# Editing a helical minibinder against a Methanocrinis HEAT repeat protein

The starting design was a 72-residue minibinder that lay with its second and third helices against a mostly helical face of its target, a HEAT repeat domain-containing protein from Methanocrinis (possibly just one domain of it).

Target sequence: MPSFIDEMNDTTAGLVLDLKYGPPEMRLDAAHALGETGDQRAVGPLIDALKDDDWMVREAIKDAVKKIRAEQLPARR

Starting binder sequence: PISSRRRREALREAESIAREIREHPSRYSPRAIDAATSALDKILSALEKGGPEEEIEEQFEIIEIALDAGRQ

The two are predicted to dock like this:
């Protein structure tokens, strides 16, 4: 399934793994970094992670989703 | 602790969201529905225990973010 890998670049894929399996500090950093990438493919994994037990991680995830969404709506009328 | 008035409002909001998801599931990605459903369960559990209101309001925010981001 090489096309799936191409749709998720190495940086985004690595950050998604950190978001899913990392300790709290790593999940926090991954959420922020995913928001900075602007990569739409991160939205699904970020939504999955909104139930994180750590309040600071949840804040970072909410911010990341909002940031990616804002960058994807350039001509909203 | 949450007031009786806010508790009744939160229950109505939670029911409205649950109804939207049940009646119009194709409007949202499966991931968004799962996230919203999990948040609704947390809201209902917190309301049964009388708060804290801050946690309840955060879960409503999470629902809004998830359903907006997962809208199809």
């Amino acid at each position: 399934m090489p096309s799936f890998i191409d749709e998720m670049n190495d940086t985004t894929a690595g950050l998604v793994l950190d978001l899913k399996y990392g300790p709290p500090e790593m999940r926090l950093d991954a959420a922020h970094a995913l928001g900075e990438t602007g990569d739409q493919r991160a939205v699904g994994p970020l939504i999955d992670a909104l139930k994180d037990d750590d309040w600071m991680v949840r804040e970072a995830i909410k911010d990341a989703v909002k940031k990616i969404r804002a960058e994807q709506l350039p001509a909203r009328r | 602790p949450i007031s009786s008035r806010r508790r009744r409002e939160a229950l109505r909001e939670a029911e409205s969201i649950a109804r939207e998801i049940r009646e119009h599931p194709s409007r949202y990605s499966p991931r968004a529905i799962d996230a919203a459903t999990s948040a609704l369960d947390k809201i209902l559990s917190a309301l049964e225990k009388g708060g804290p209101e801050e946690e309840i309001e955060e879960q409503f925010e999470i629902i809004e973010i998830a359903l907006d981001a997962g809208r199809q």

All structures and changes in binding described here were computed, not measured.

On binder helix 2, Arg31 rested against the target's Gly44 and formed a salt bridge with its Asp48. Helix 3 supplied the nonpolar contacts: Ile62 lay on target Leu50, Ile65 on Lys62, Val65 and Lys66, and Ala69 on Ile47 and Arg69. Its acidic residues paired with the target's basic ones: Glu58 with Arg58 and Lys62, Glu61 with Lys62 and Lys66, and Asp68 with Arg69.

Each round edited the best design so far, called the reference, and was compared with it. Edits always refer to binder residues.

## Round 1: R31Y + A32V

With R31Y + A32V, the modelled interaction got much weaker. Tyr31 still lay against the target's Asp48, but the neutral ring could not replace the salt bridge, and the contact with Gly44 was gone. Val32, like the alanine before it, only grazed target Ile47, while binder Ala69 lost its hold on that residue. Either edit could have been responsible, and neither was kept.

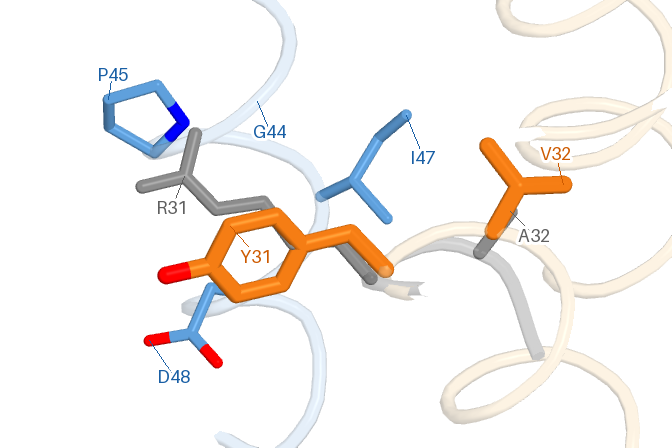
R31Y + A32V beside target Gly44, Ile47 and Asp48, with old side chains in gray, new ones in orange and target residues in blue. Here and below, any dashes link polar atoms that lie close in one sampled model; the discussion ignores those that don't recur across predictions.

## Round 2: S38Y

S38Y was superior by the score and became the reference. Ser38, on helix 2, had scarcely reached the target's Lys51, whereas tyrosine packed against it. A lysine has a long hydrocarbon stem beneath its charge, and covering that stem with a ring was the likely benefit.

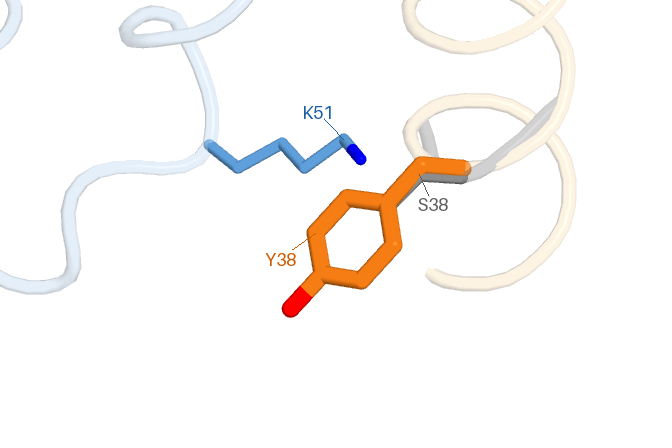
S38Y beside target Lys51.

## Round 3: A69Y + G70Y

The pair A69Y + G70Y was far inferior by the score, and no reliable binding arrangement emerged. In the reference, Ala69 sat against the target's Ile47 and Arg69, and Gly70 just brushed Ile47. Two large rings probably could not fit where the end of helix 3 ran so close to the target. Both edits were dropped.

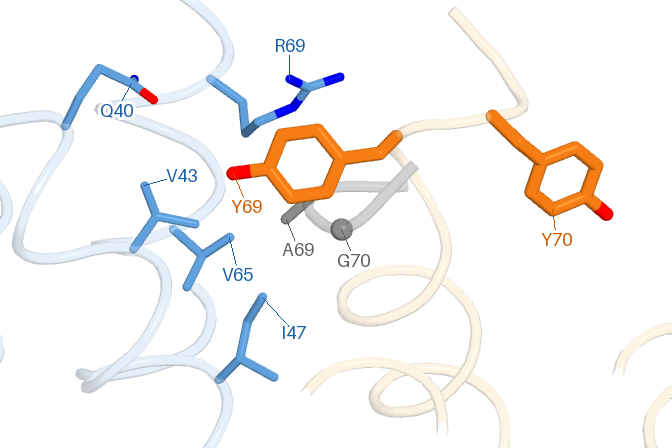
A69Y + G70Y laid onto the reference pose, near target Val43, Ile47, Val65 and Arg69.

## Round 4: E61R + A66R

E61R + A66R made the modelled interaction much weaker, leaving the binder's placement uncertain. Glu61 had paired with target Lys62 and Lys66, so arginine there would face charges of its own sign. Ala66 had lightly touched target Ile47 and Leu50, a nonpolar spot poorly suited to a long, charged side chain. Either could explain the loss, and the reference stood.

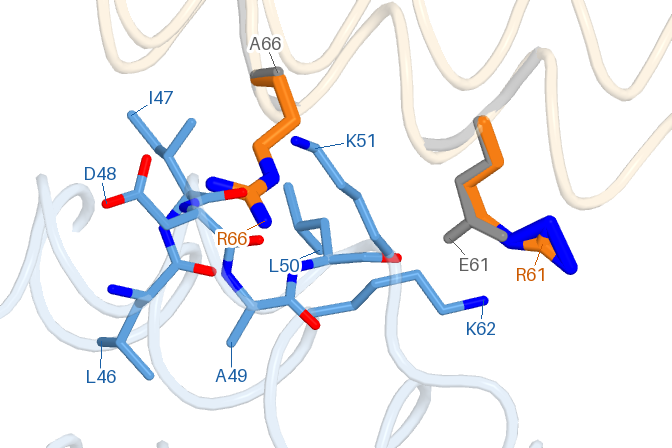
E61R + A66R laid onto the reference pose, near target Ile47, Leu50 and Lys62.

## Round 5: E61Y

On its own, E61Y was far inferior by the score and was discarded. The binder again had no dependable pose. Tyrosine removed the charge that had paired with target Lys62 and Lys66 and added bulk beside them. Either effect may have mattered, even though the edit also removed an acid lying near the target's Glu59.

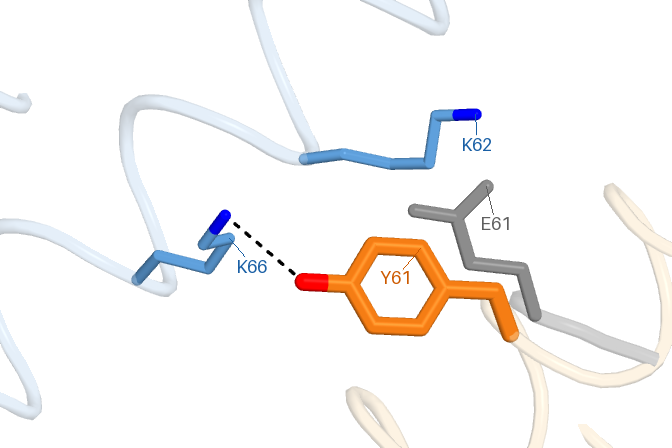
E61Y beside target Lys62 and Lys66.

## Round 6: R31E + Q59R

The modelled interaction got stronger with R31E + Q59R, and both edits were carried forward. Glu31 gave up the salt bridge to target Asp48 but lay against Gly44, Asp48 and now Ile47. More of helix 2 engaged as well, with Ala35 settling on target Ile47 and Asp34 on Lys51. On helix 3, Asp68 lost a backbone hydrogen bond to target Arg69.

Charge did not explain the gain. Binder Asp34 now lay near the target's Asp48, and Arg59, replacing a glutamine with no lasting contact, lay near the target's Arg58. Closer seating of helix 2 may have outweighed these repulsions, but the two edits were not tested separately.

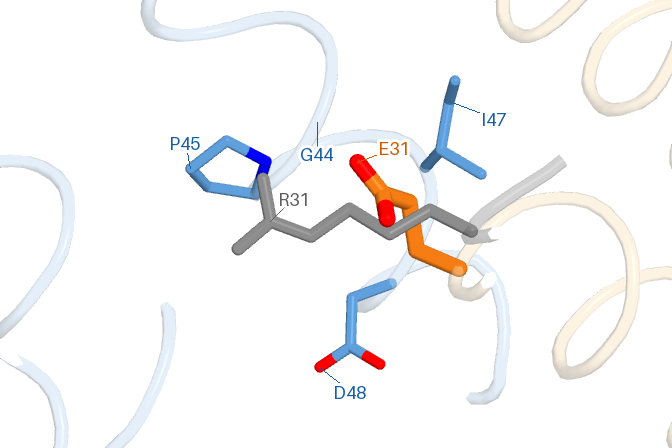
R31E beside target Gly44, Ile47 and Asp48.

## Round 7: A69L

A69L was far inferior by the score and was not kept. Leucine retained alanine's contacts with target Ile47 and Arg69 and also reached Val65. However, binder Ile65 came away from target Val65 and Lys66, and Glu61 lost its salt bridge to Lys66, while Ile62 picked up Arg58. The larger side chain seemed to wedge helix 3 away from its partners, consistent with the tight space suspected in round 3.

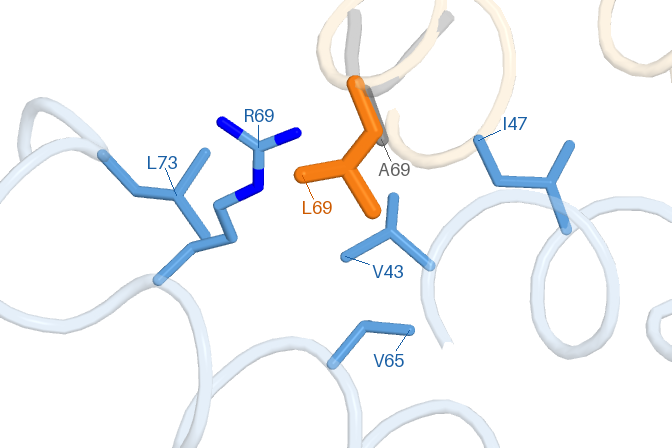
A69L among target Val43, Ile47, Val65 and Arg69.

## Round 8: A66I

After A66I, the modelled interaction got much weaker, so alanine stayed. Ala66 had skimmed target Ile47 and Leu50. Isoleucine made only glancing contact with Ile47, Val65 and Arg69, and the whole binder shifted. Its Tyr38 moved onto target Gly44 and Ile47 and hydrogen-bonded to Asp48, while Glu31 lost all of these partners. Even a nonpolar side chain was apparently too much here if it was bulky.

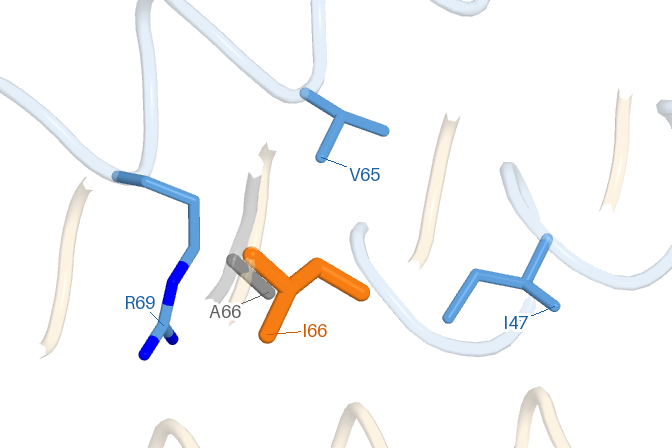
A66I near target Ile47, Val65 and Arg69, with the old binder laid onto the new pose.

## Round 9: D34S + Y38H + I65F

D34S + Y38H + I65F was superior by the score and became the new reference. Asp34 had formed a salt bridge with target Lys51 but also sat near Asp48. Serine held Lys51 by a hydrogen bond, without that repulsion. His38 kept a ring on Lys51, though it lacked the hydrogen bond that Tyr38 had by then made to target Asp53.

Phe65 covered target Lys62, Val65 and Lys66, as isoleucine had, and extended to Leu50. Binder Ile62 gained contact with Arg58. The gain came despite Glu58 and Glu61 losing their salt bridges to the target's lysines, so those pairings were not indispensable and could not fully account for round 5. This round alone could not show which edit helped.

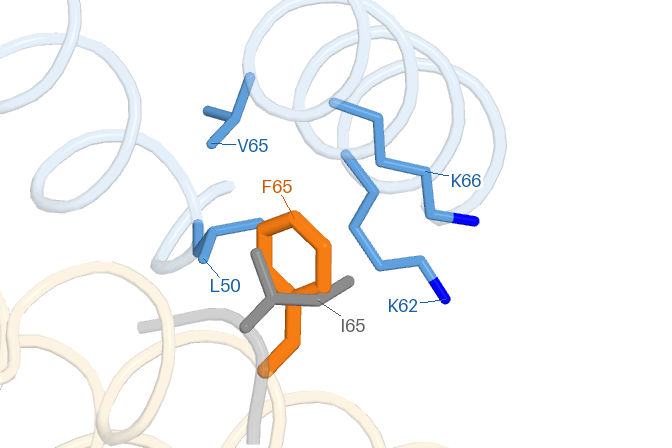
I65F among target Leu50, Lys62, Val65 and Lys66.

## Round 10: E31M + S34A

E31M + S34A weakened the modelled interaction and was set aside. Met31 stayed on target Gly44 and Asp48 but missed Ile47, despite being less polar than glutamate. Ala34, lacking a hydroxyl, lost the hydrogen bond to Lys51 and merely brushed it and Asp48. Both changes plausibly loosened helix 2.

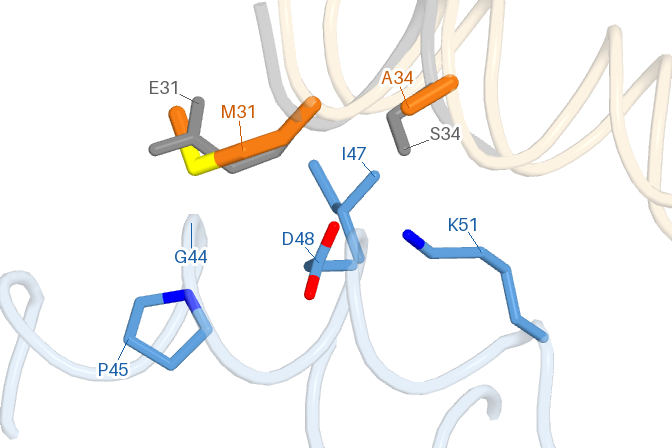
E31M + S34A near target Gly44, Ile47, Asp48 and Lys51.

## Round 11: S34K + F65G

By the score, S34K + F65G was far inferior, and the binder could not be placed with confidence. Lysine put a positive charge where serine had hydrogen-bonded to target Lys51. Glycine removed the side chain covering target Leu50, Lys62, Val65 and Lys66, and it also tends to destabilize helices. Either edit could have done the damage, and the reference was unchanged.

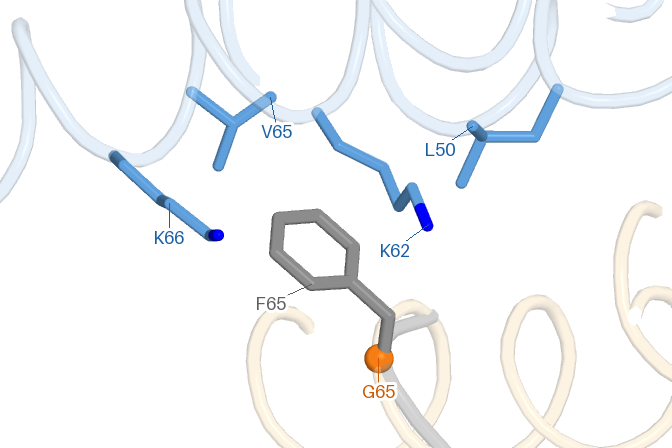
F65G laid onto the reference pose, facing target Leu50, Lys62, Val65 and Lys66.

## Round 12: A35I + H38S + F65I

The modelled interaction got much weaker with A35I + H38S + F65I, and none of the edits was retained. Ile35 spread beyond alanine's partner, target Ile47, onto Asp48, Leu50 and Lys51. Around it, helix 2 lost ground: Glu31 left Asp48, Ser34 lost its hydrogen bond, and Ser38 could not keep histidine's contact with Lys51. On helix 3, Ile65 fell short of target Leu50, while Glu58 regained its salt bridge to Lys62. Crowding at position 35 and the missing ring at 38 were both plausible causes.

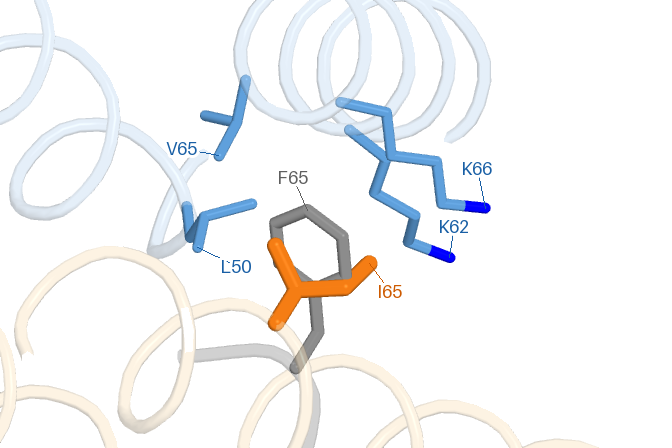
F65I near target Leu50, Lys62, Val65 and Lys66.

## Round 13: F65I

F65I alone was about level by the score, and the reference kept Phe65. Isoleucine again missed target Leu50, and binder Ile62 lost Arg58 and Lys62. In apparent compensation, Glu58 and Glu61 both paired with target Lys62.

Either hydrophobic residue therefore served at position 65. This suggested that the loss in round 12 came from A35I, H38S or both, and that the gain in round 9 owed more to the helix 2 edits than to phenylalanine.

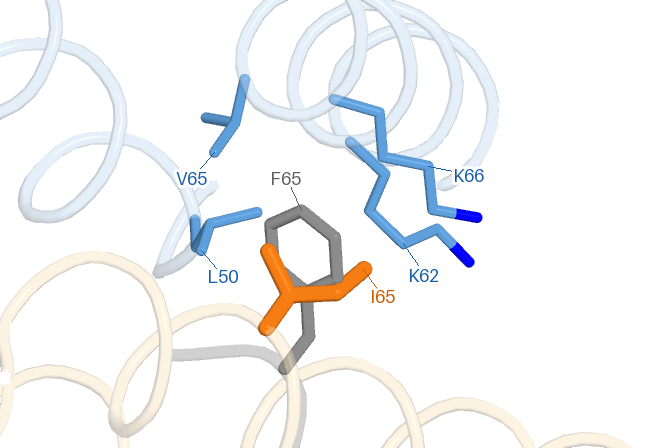
F65I, as a single edit, near target Leu50, Lys62, Val65 and Lys66.

## Round 14: E31T

E31T proved inferior by the score, so glutamate remained. Threonine touched the same target residues, Gly44, Ile47 and Asp48, and the contacts did not explain the difference. Threonine is shorter and, being branched next to the backbone, less comfortable in a helix, which may have contributed.

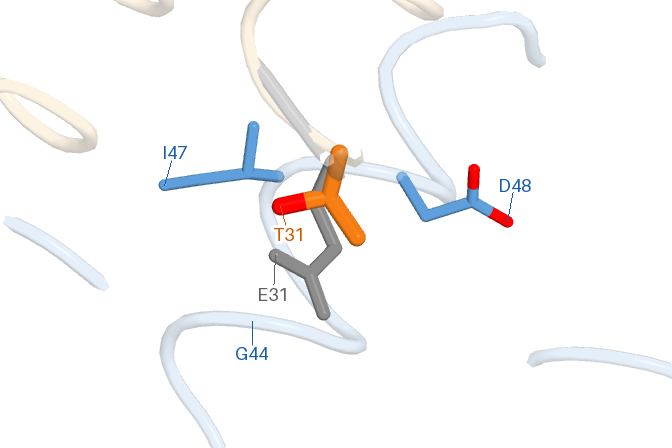
E31T beside target Gly44, Ile47 and Asp48.

## Round 15: D68Y

With D68Y, the modelled interaction was essentially unchanged, and the edit was not adopted. Asp68's salt bridge to target Arg69 disappeared, and tyrosine found no consistent partner. Binder Ala69 gained a backbone hydrogen bond to the same arginine. The salt bridge was apparently either of little value or easily replaced.

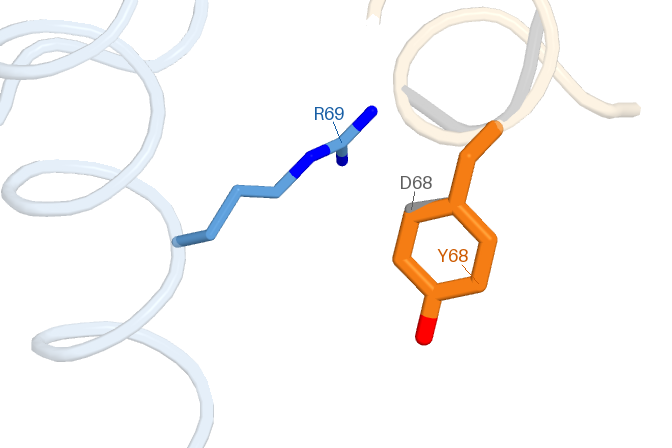
D68Y near target Arg69.

## Round 16: E31G + A35I

E31G + A35I left the modelled interaction much weaker, with no well-defined pose, and was rejected. Glycine removed the side chain that had lain across target Gly44, Ile47 and Asp48. Isoleucine added bulk where Ala35 had fitted against Ile47. Both variants containing A35I fared badly, although it was never tried alone.

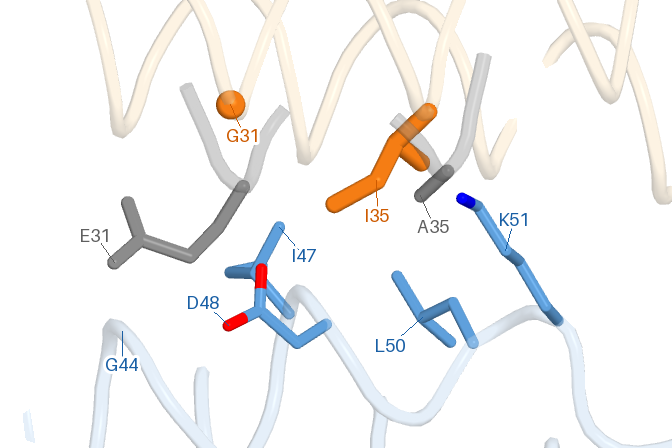
E31G + A35I near target Gly44, Ile47, Asp48, Leu50 and Lys51.

## Round 17: H38W + F65E + G70E

H38W + F65E + G70E was far inferior by the score, yielded no trustworthy pose and was dropped. Tryptophan brought a larger ring to the place where histidine had met target Lys51. Glu65 might have paired with the target's lysines, but it also put a charge against Leu50 and Val65, where phenylalanine had lain. Glu70 added charge and bulk where glycine had grazed Ile47. Burying charge against these nonpolar residues was a likely cost, though the edits could not be disentangled.

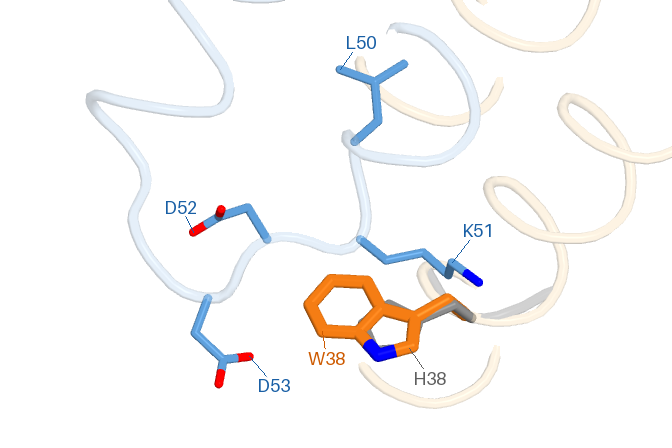
H38W laid onto the reference pose, near target Leu50, Lys51, Asp52 and Asp53.

## The best design

The best design was the one from round 9, which differed from the start by R31E + D34S + S38H + Q59R + I65F. It was far superior to the starting design by the score, and its interface was predicted with confidence.

Final binder sequence: PISSRRRREALREAESIAREIREHPSRYSPEAISAATHALDKILSALEKGGPEEEIEERFEIIEFALDAGRQ

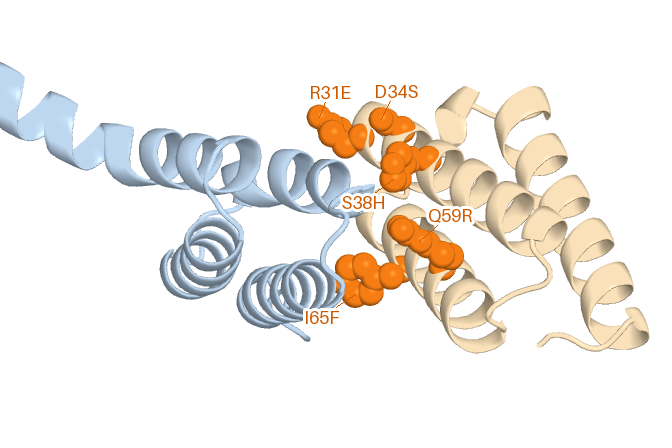
The whole final complex, with the target in pale blue, the binder in pale orange and the side chains that differ from the start as orange spheres.

## What this target wants from a binder

The predictions favored two helices seated closely over the target's Ile47, Leu50 and Val65 and the stems of the surrounding lysines. On binder helix 2, they favored a ring at position 38, tyrosine or histidine, against target Lys51. Serine at 34 hydrogen-bonded to that lysine without bringing a negative charge near Asp48, though its effect was never isolated. At 31, glutamate lay across target Gly44, Ile47 and Asp48 and outperformed threonine.

On helix 3, the predictions favored a sizeable hydrophobic residue at 65, with phenylalanine and isoleucine about equal. Ile62, which was never varied, covered target Leu50. Glutamate at 61 was preferred to tyrosine, even though individual salt bridges along this helix could be lost at little predicted cost. Position 68 tolerated the loss of its charge.

The clearest thing to avoid was bulk where the helices passed over target Ile47. Alanine was favored at binder positions 66 and 69, and small residues probably suited 35 and 70 as well. Glycine at 31 or 65, glutamate at 65 and lysine at 34 appeared only in combinations with much weaker predicted binding. A larger side chain that reached more of the target could still lower the predicted affinity, apparently by unseating its neighbours.